Antibody recognition of an RNase III domain-containing protein

The target is an RNase III domain-containing protein from Elsinoaceae, possibly a single domain of it: MNNADQIRQHKVTAIRAMLGQDLDEGYVWEALQMPGSGVFAVHGRRLHKGHRPLAGVGDRVAALLVAGDAYHQNVDVGTTSRLISDRCSNNRLAQVCLAHGLDKHINVNPSHVGPLGQTTTSATVEALIGAAYHSGGLDMARRVMERLGLI

The starting antibody Fv, numbered sequentially along its heavy (H:) and light (L:) chains, is: VH: QVQLVQSGAEVKKPGSSVKVSCKASGGSISDFLISWVRQAPGQGLEWMGWIDPEDGDTNYAQKFQGRVIITADESSNTAYMELNSLKSEDTAVYYCAKNLPFELSGSVGDLWGALGIWGQGTMVTVSS VL: DIVLTQTPLSLPVSLGDQASISCRSSQSLLNQLGINQLHWYLQKPGQSPKLLIYKASNRASGVPDRFSGSGSGTDFTLKISRVEAEDLGVYFCSQNLNMYSITFGAGTKLELK

Predicted starting complex, target first:
């Protein structure tokens, strides 16, 4: 096992220990890829935009789960919109990323200078929710969001 | 095995545009990223940008942002580079080149990010 | 942009000599996966550049073993153990650390004394 594979395995294992051992390793690794990280493909999926497409999936999944709960609890539309904004905002997701130490496992763009910004940290959380969705559907995505305190 | 064949030399006036073609053979152009690199006479190499022909996504070097348009046509297995508002400083040989995909655990050479296959080059001369 | 500085710019040799070419980067080319994103190309007179060494030390397919690359981080070296006539031309180092900015060194011309 070469050094790059050891680094990948360490990071994926840490995320799965925090968020679920049944998360698909390929989607987890994809979720950790900051744009420009140097990882071009994972299991045949091209990643020239890093984790951004997977974060798009996770964004919609997170909003769906919040809205669904609000609907079943008879929460009005205005309050539902505020709940989605409060729980799924880039600022909130970035805080969650740092609070759970997920940022330590991001495969960063090596040309990046300084601390990771809100765009990268929030996108990582969204991408991990997307990874959970692709691993085990809405049930697994909900479990990840619960472990992160988003639901 | 993949070969890249470029269109012929062009002579252009300042202020005009040029469109250079790069046709792949021995494989689908959609299997890899295509970069464009230029070389002014007696000078070094300058990367202009890349395209992923699979989805049309592009990335341009800052120097060429707003002047270069890179496209691909899967049906003709051809990539194109168009450079607008030509100046005499744009006189150069223009190359297309295949960017290779990243391999996470390959046991044979990692050709990730390197420009592994180059076209023959297209001379573009900008003169009044 | 990452600046690559090659030395020397001209390297006169006799056939059979050992040659050594340096490439220095303005910032580290080692990514978080421990991979140096530094590559070497040879452009023979009248030809397109050809990939010679990728990821600092790996020979491209068909490249003779008299070519070797070494180095890490900011300092890289290409060596030719015994120069042959076919090795004459301009050598470029190149980096693609993040795939959004590819840059080249100015080149080293390997030529006969």
């Amino acid at each position: 096992m070469n050094n790059a594979d050891q680094i990948r395995q360490h990071k994926v294992t840490a995320i799965r220990a925090m968020l679920g051992q049944d998360l698909d390793e390929g989607y987890v690794w994809e979720a950790l890829q900051m744009p420009g990280s140097g990882v071009f493909a994972v299991h045949g999926r091209r990643l020239h935009k890093g984790h951004r497409p997977l974060a798009g999936v996770g964004d919609r999944v997170a909003a769906l789960l919040v809205a669904g709960d609000a609907y079943h609890q008879n929460v009005d539309v205005g309050t539902t919109s505020r709940l989605i904004s409060d729980r799924c905002s880039n600022n909130r997701l970035a805080q969650v990323c740092l609070a759970h130490g997920l940022d330590k496992h991001i495969n960063v763009n090596p040309s990046h200078v300084g601390p990771l910004g809100q765009t990268t940290t929030s996108a990582t959380v969204e991408a991990l929710i997307g990874a959970a969705y692709h691993s085990g559907g809405l049930d697994m995505a909900r479990r990840v969001m619960e472990r992160l305190g988003l639901i | 095995q993949v070969q890249l064949v470029q269109s012929g030399a062009e002579v252009k006036k300042p202020g005009s545009s040029v469109k250079v073609s790069c046709k792949a053979s021995g494989g689908s152009i959609s299997d890899f990223l295509i970069s464009w690199v230029r070389q002014a006479p007696g000078q070094g190499l300058e990367w202009m940008g890349w395209i992923d022909p699979e989805d049309g996504d592009t990335n341009y070097a800052q120097k060429f942002q707003g002047r270069v348009i890179i496209t691909a046509d899967e049906s003709s297995n051809t990539a194109y580079m168009e450079l607008n508002s030509l100046k005499s400083e744009d006189t150069a040989v223009y190359y297309c080149a295949k960017n290779l995909p990243f391999e996470l655990s390959g046991s044979v050479g990692d050709l990730w990010g390197a420009l592994g296959i180059w076209g023959q080059g297209t001379m573009v001369t900008v003169s009044s | 942009d990452i600046v690559l500085t090659q030395t020397p710019l001209s390297l006169p040799v006799s056939l059979g000599d050992q040659a050594s070419i340096s490439c220095r980067s303005s910032q580290s080319l080692l990514n978080q996966l421990g991979i140096n994103q530094l590559h070497w190309y040879l452009q023979k007179p009248g030809q397109s550049p050809k990939l010679l060494i990728y990821k600092a030390s790996n020979r491209a397919s068909g490249v003779p073993d008299r070519f070797s690359g070494s180095g890490s981080g900011t300092d890289f070296t290409l060596k030719i153990s015994r120069v042959e006539a076919e090795d004459l031309g301009v050598y470029f180092c190149s980096q693609n650390l993040n795939m959004y900015s590819i840059t080249f060194g100015a080149g080293t011309k390997l030529e006969l004394k």

All structures and binding effects described here come from computation rather than measurement.

The first variant combines H:Asp110Val, L:Leu33Phe and L:Leu97Met, and predicted affinity is higher. H:Asp110, in CDR-H3, has no lasting contact with the target (whose residues carry no prefix), whereas valine rests on Ala41 and forms backbone hydrogen bonds with Phe40 and Ala41. In CDR-L1, phenylalanine keeps leucine's contacts with Ala4, Ile7 and Trp29 and also reaches Val39, plausibly filling this nonpolar patch better. L:Met97 lies against Pro110, as leucine did. The gain cannot be assigned to any one substitution, and all three enter the working design.

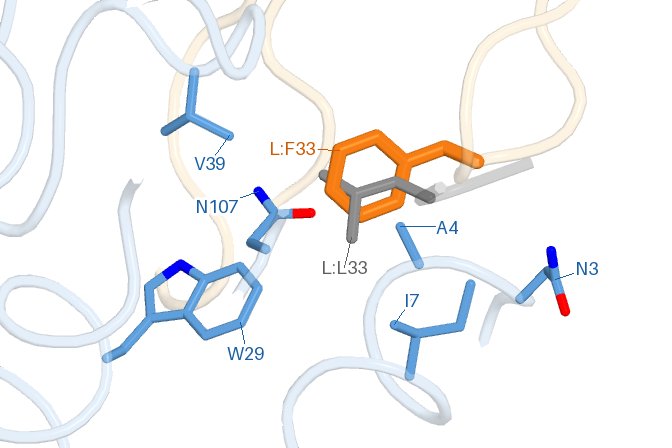
L:Leu33Phe beside Ala4, Ile7, Trp29 and Val39, with the old side chain gray, the new one orange and target residues blue. In every panel, a dashed line is a polar contact in that particular model; only those that persist from model to model count as bonds in the text.

With H:Asp52Ser, H:Gly109Ala and L:Tyr100Val, predicted affinity is far lower. No reliable pose emerges, so only the old contacts offer clues. Serine cannot reproduce the salt bridge from H:Asp52 to Arg46, and valine cannot supply the hydrogen bonds from L:Tyr100 to the backbone of Gly36 and His48.

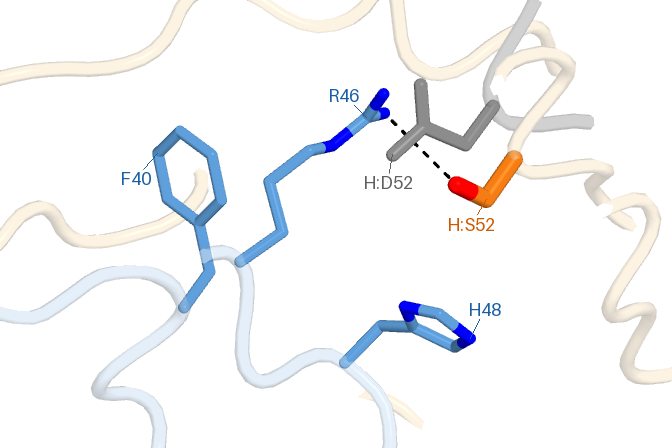
H:Asp52Ser near Phe40, Arg46 and His48.

Pairing L:Phe33Leu with L:Tyr100Phe is expected to hurt greatly, and the binding mode becomes uncertain. Leucine gave a defined pose in the starting design, so suspicion falls on the missing tyrosine hydroxyl in CDR-L3, although that change is not isolated.

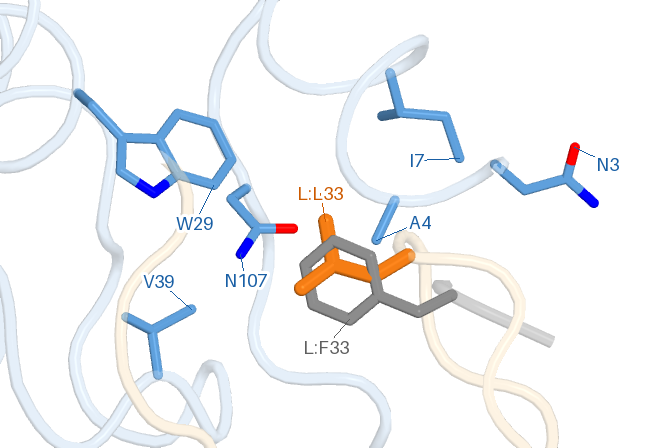
L:Phe33Leu beside Ala4, Ile7, Trp29 and Val39.

H:Glu54Leu and H:Trp112Phe together raise predicted affinity. Leucine in CDR-H2 gives up a salt bridge to Arg46 but still lies against it, while H:Phe112 keeps the backbone hydrogen bond to Gly38 and loses tryptophan's contact with Phe40. These local losses do not explain the gain. It may arise elsewhere, since H:Val108 now meets Trp29 and the backbone of L:Phe33 bonds to Asn3. Both substitutions join the working design.

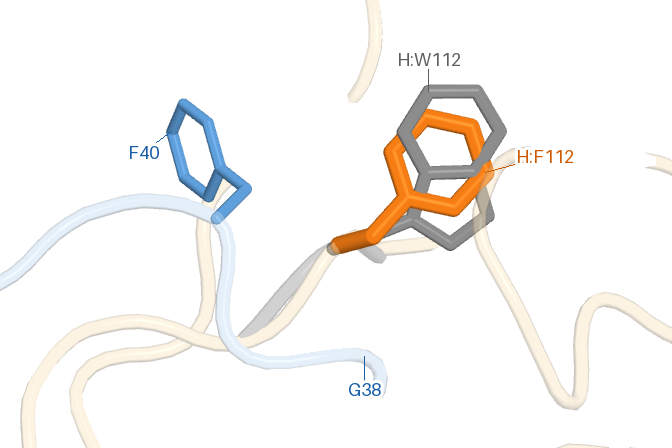
H:Trp112Phe beside Gly38 and Phe40.

Predicted affinity is lower for H:Val108Ala, L:Phe33Leu and L:Asn98Ser. Each side chain shrinks and loses something. Alanine still touches Ala4 but no longer packs against Asp5, Arg8 or Trp29, leucine falls short of Val39, and serine lacks the hydrogen bond to Ser111. Poorer filling of the surface around Trp29 is a likely contributor.

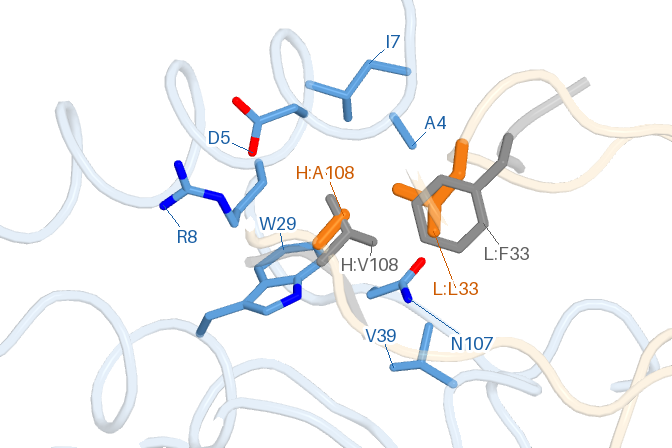
H:Val108Ala and L:Phe33Leu among Ala4, Asp5, Arg8, Trp29 and Val39.

A variant carrying H:Ser107Gly and H:Val110Asp has much lower predicted affinity. Glycine forfeits serine's hydrogen bond to Asp5 and its hold on Arg8, and may make CDR-H3 more flexible. Aspartate keeps valine's contacts with Phe40 and Ala41, but placing a charge against these nonpolar residues probably carries a desolvation cost.

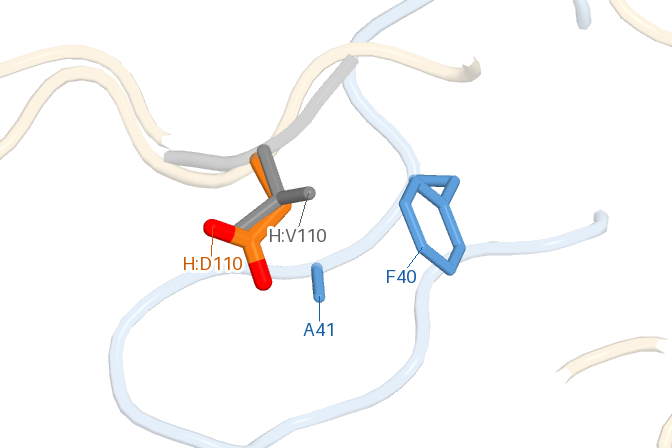
H:Val110Asp against Phe40 and Ala41.

H:Ser107Tyr, H:Gly109Asp and L:Gln32Leu are expected to hurt severely. The complex cannot be modelled with confidence. Bulk or charge may fit poorly where small CDR-H3 residues approach Arg8, Ala41 and Val42. Leucine also cannot make the hydrogen bonds that L:Gln32 forms with Asn107 and the backbone of Ser37 and Val108.

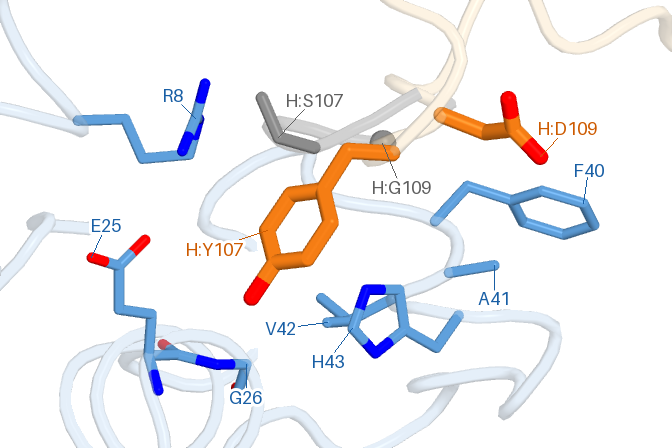
H:Ser107Tyr and H:Gly109Asp near Arg8, Ala41, Val42 and His43.

Introducing H:Leu104His, H:Ser107Gln and L:Tyr100Thr lowers predicted affinity. Histidine preserves the backbone bond to Asn2 and the contact with Ala4, but neither glutamine nor threonine engages the target consistently. Polarity alone seems insufficient to replace the short serine or the long, aromatic tyrosine.

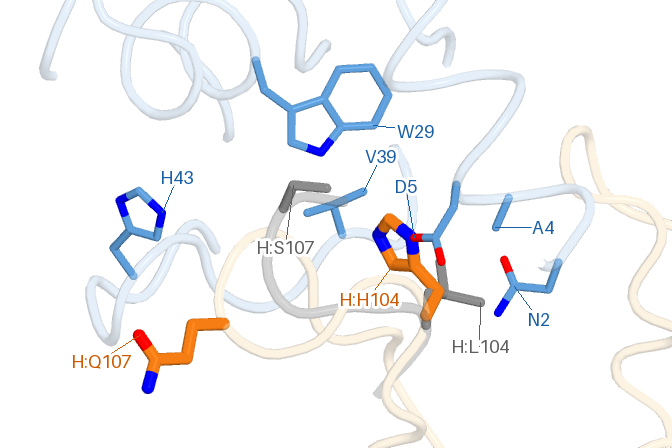
H:Ser107Gln and H:Leu104His near Asn2, Ala4, Asp5 and His43, with the old binder superposed on the new pose.

For H:Asp52Tyr with L:Asn98Gly, predicted affinity is essentially unchanged. Tyrosine lies against Arg46 and His48 in place of the salt bridge, and glycine gives up the bond to Ser111. H:Asp57 also loses its salt bridge to Lys49, while L:Gln32 gains contact with Pro110 and L:Met99 with Gly38. New packing may offset the polar losses, but the working design stays as it is.

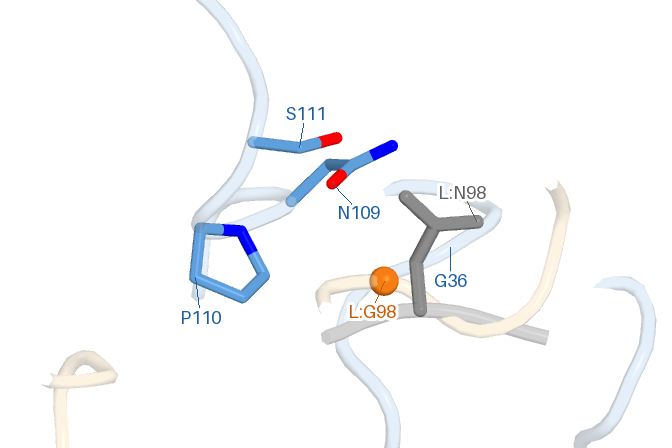
L:Asn98Gly near Gly36, Pro110 and Ser111.

The combination of H:Phe32Asp and H:Ser105Arg is expected to hurt. Either residue at H:32, in CDR-H1, only grazes Arg46. Arginine might seem a natural partner for Asp5, yet it forms no salt bridge and loses serine's hydrogen bond. H:Ser107 also lets go of Asp5 and its bond to Arg8, suggesting that the loop is disturbed.

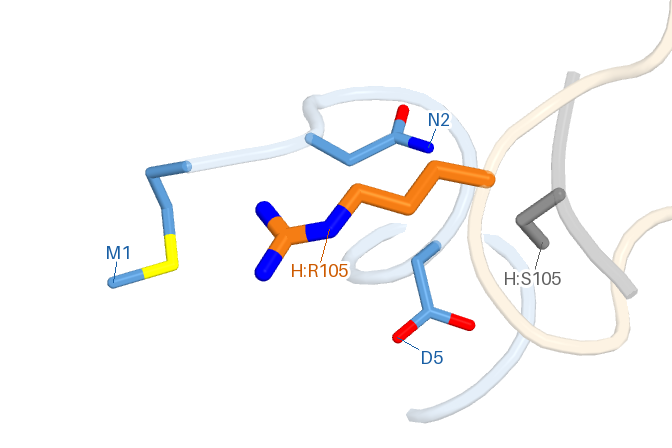
H:Ser105Arg near Met1, Asn2 and Asp5.

Predicted affinity falls sharply with H:Phe112Asp and L:Tyr100His. Neither new residue maintains a contact, and the backbone pairing shifts: H:Leu111 takes over Gly38, and H:Gly109 replaces H:Val110 at Phe40. Histidine, though aromatic and polar, is probably too short to stand in for tyrosine.

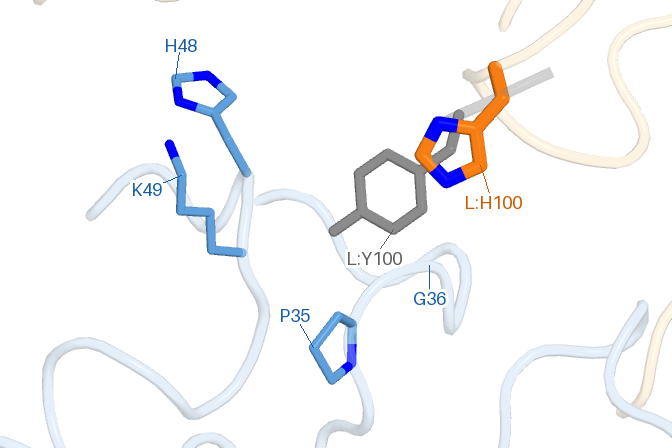
L:Tyr100His near Pro35, Gly36 and His48.

H:Leu33Glu, H:Asp52Tyr and H:Ser105Asn give a far lower predicted affinity. This is despite glutamate gaining a salt bridge to Arg46 and a hydrogen bond to His48, where leucine made little contact. Asparagine loses the bond to Asp5, and H:Ser30 and H:Leu54 release Arg46. H:Tyr52 again lies against Arg46 and His48, as in the neutral variant, so the cause may be the loss at Asp5 or the burial of glutamate beside Phe40.

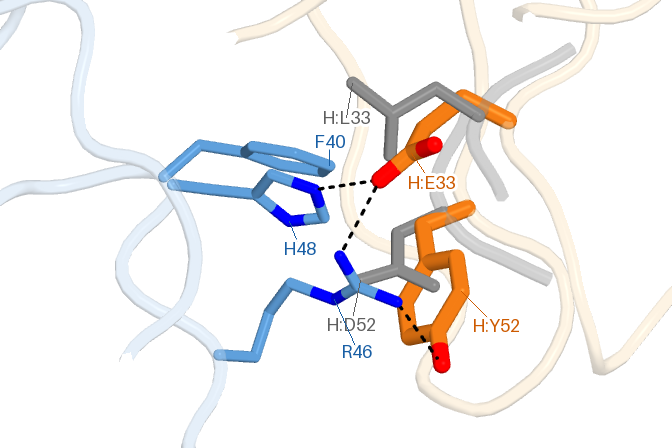
H:Leu33Glu and H:Asp52Tyr beside Phe40, Arg46 and His48.

Combining H:Val108Glu with L:Phe33Trp is expected to hurt considerably. Glutamate leaves Ala4, Asp5 and Trp29 and bonds to His43, while tryptophan loses Ile7 and Trp29 and touches Asn107. Both thus abandon Trp29, perhaps because one is charged and the other too large. The bonds from H:Ser105 and H:Ser107 to Asp5 disappear as well.

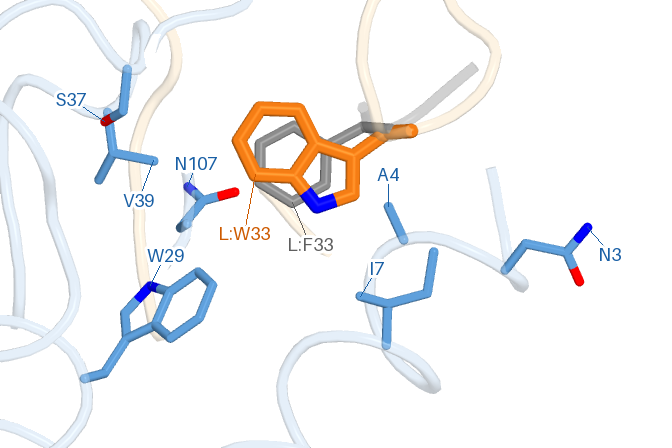
L:Phe33Trp near Ala4, Ile7, Trp29, Val39 and Asn107.

With L:Gln32Gly, L:Phe33Asn and L:Tyr100Glu, predicted affinity drops steeply, and no dependable pose is found. The variant removes the glutamine's hydrogen-bonding amide and both aromatic rings, which probably leaves the light chain with little grip.

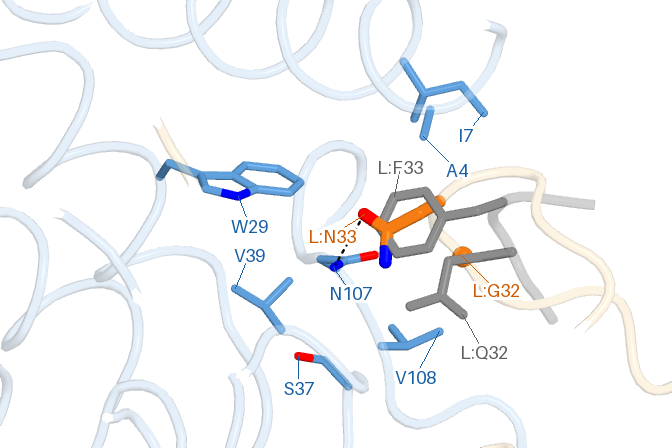
L:Phe33Asn and L:Gln32Gly near Ile7, Trp29, Ser37, Asn107 and Val108.

H:Asp55Asn and H:Leu104Pro reduce predicted affinity. Position H:55 remains peripheral, and proline keeps leucine's contacts with Asn2 and Ala4. The losses lie elsewhere: H:Asp57 gives up its salt bridge to Lys49, and H:Val108 parts from Asp5 and Trp29. Proline's rigid ring may reshape CDR-H3.

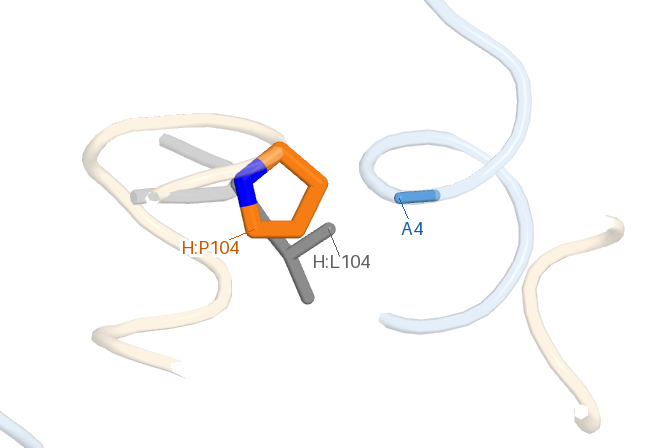
H:Leu104Pro beside Ala4.

The best design overall is the fourth variant, which carries H:Glu54Leu, H:Asp110Val, H:Trp112Phe, L:Leu33Phe and L:Leu97Met. Its predicted affinity is far higher than that of the start, although its modelled interface is only moderately certain.

Its sequence is: VH: QVQLVQSGAEVKKPGSSVKVSCKASGGSISDFLISWVRQAPGQGLEWMGWIDPLDGDTNYAQKFQGRVIITADESSNTAYMELNSLKSEDTAVYYCAKNLPFELSGSVGVLFGALGIWGQGTMVTVSS VL: DIVLTQTPLSLPVSLGDQASISCRSSQSLLNQFGINQLHWYLQKPGQSPKLLIYKASNRASGVPDRFSGSGSGTDFTLKISRVEAEDLGVYFCSQNMNMYSITFGAGTKLELK

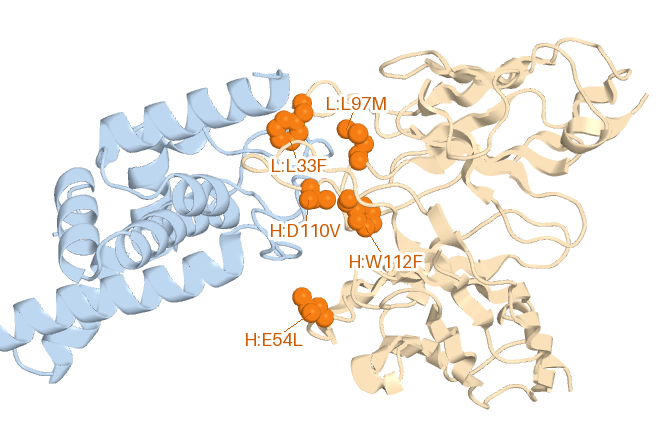
The final complex, with the target pale blue, the binder pale orange and side chains that differ from the start as orange spheres.

Because substitutions come in groups, the preferences at single positions remain inferences. The predictions favor nonpolar side chains of fitting size around Ala4, Ile7, Trp29 and Val39, namely phenylalanine at L:33 and valine at H:108. They favor small hydroxyl side chains at H:105 and H:107 for Asp5, with valine at H:110 and phenylalanine at H:112 where CDR-H3 pairs with the backbone of Gly38, Phe40 and Ala41. Tyrosine at L:100 and glutamine at L:32 supply hydrogen bonds to the target's loops, and every variant that replaces either fares worse.

The region around Arg46 and His48 appears more tolerant, accepting leucine at H:54 and aspartate or tyrosine at H:52, and an added salt bridge there does not ensure a gain. The predictions argue against acidic residues at H:108, H:109, H:110 and H:112, larger residues in place of the two serines, and a side chain either smaller or larger than phenylalanine at L:33.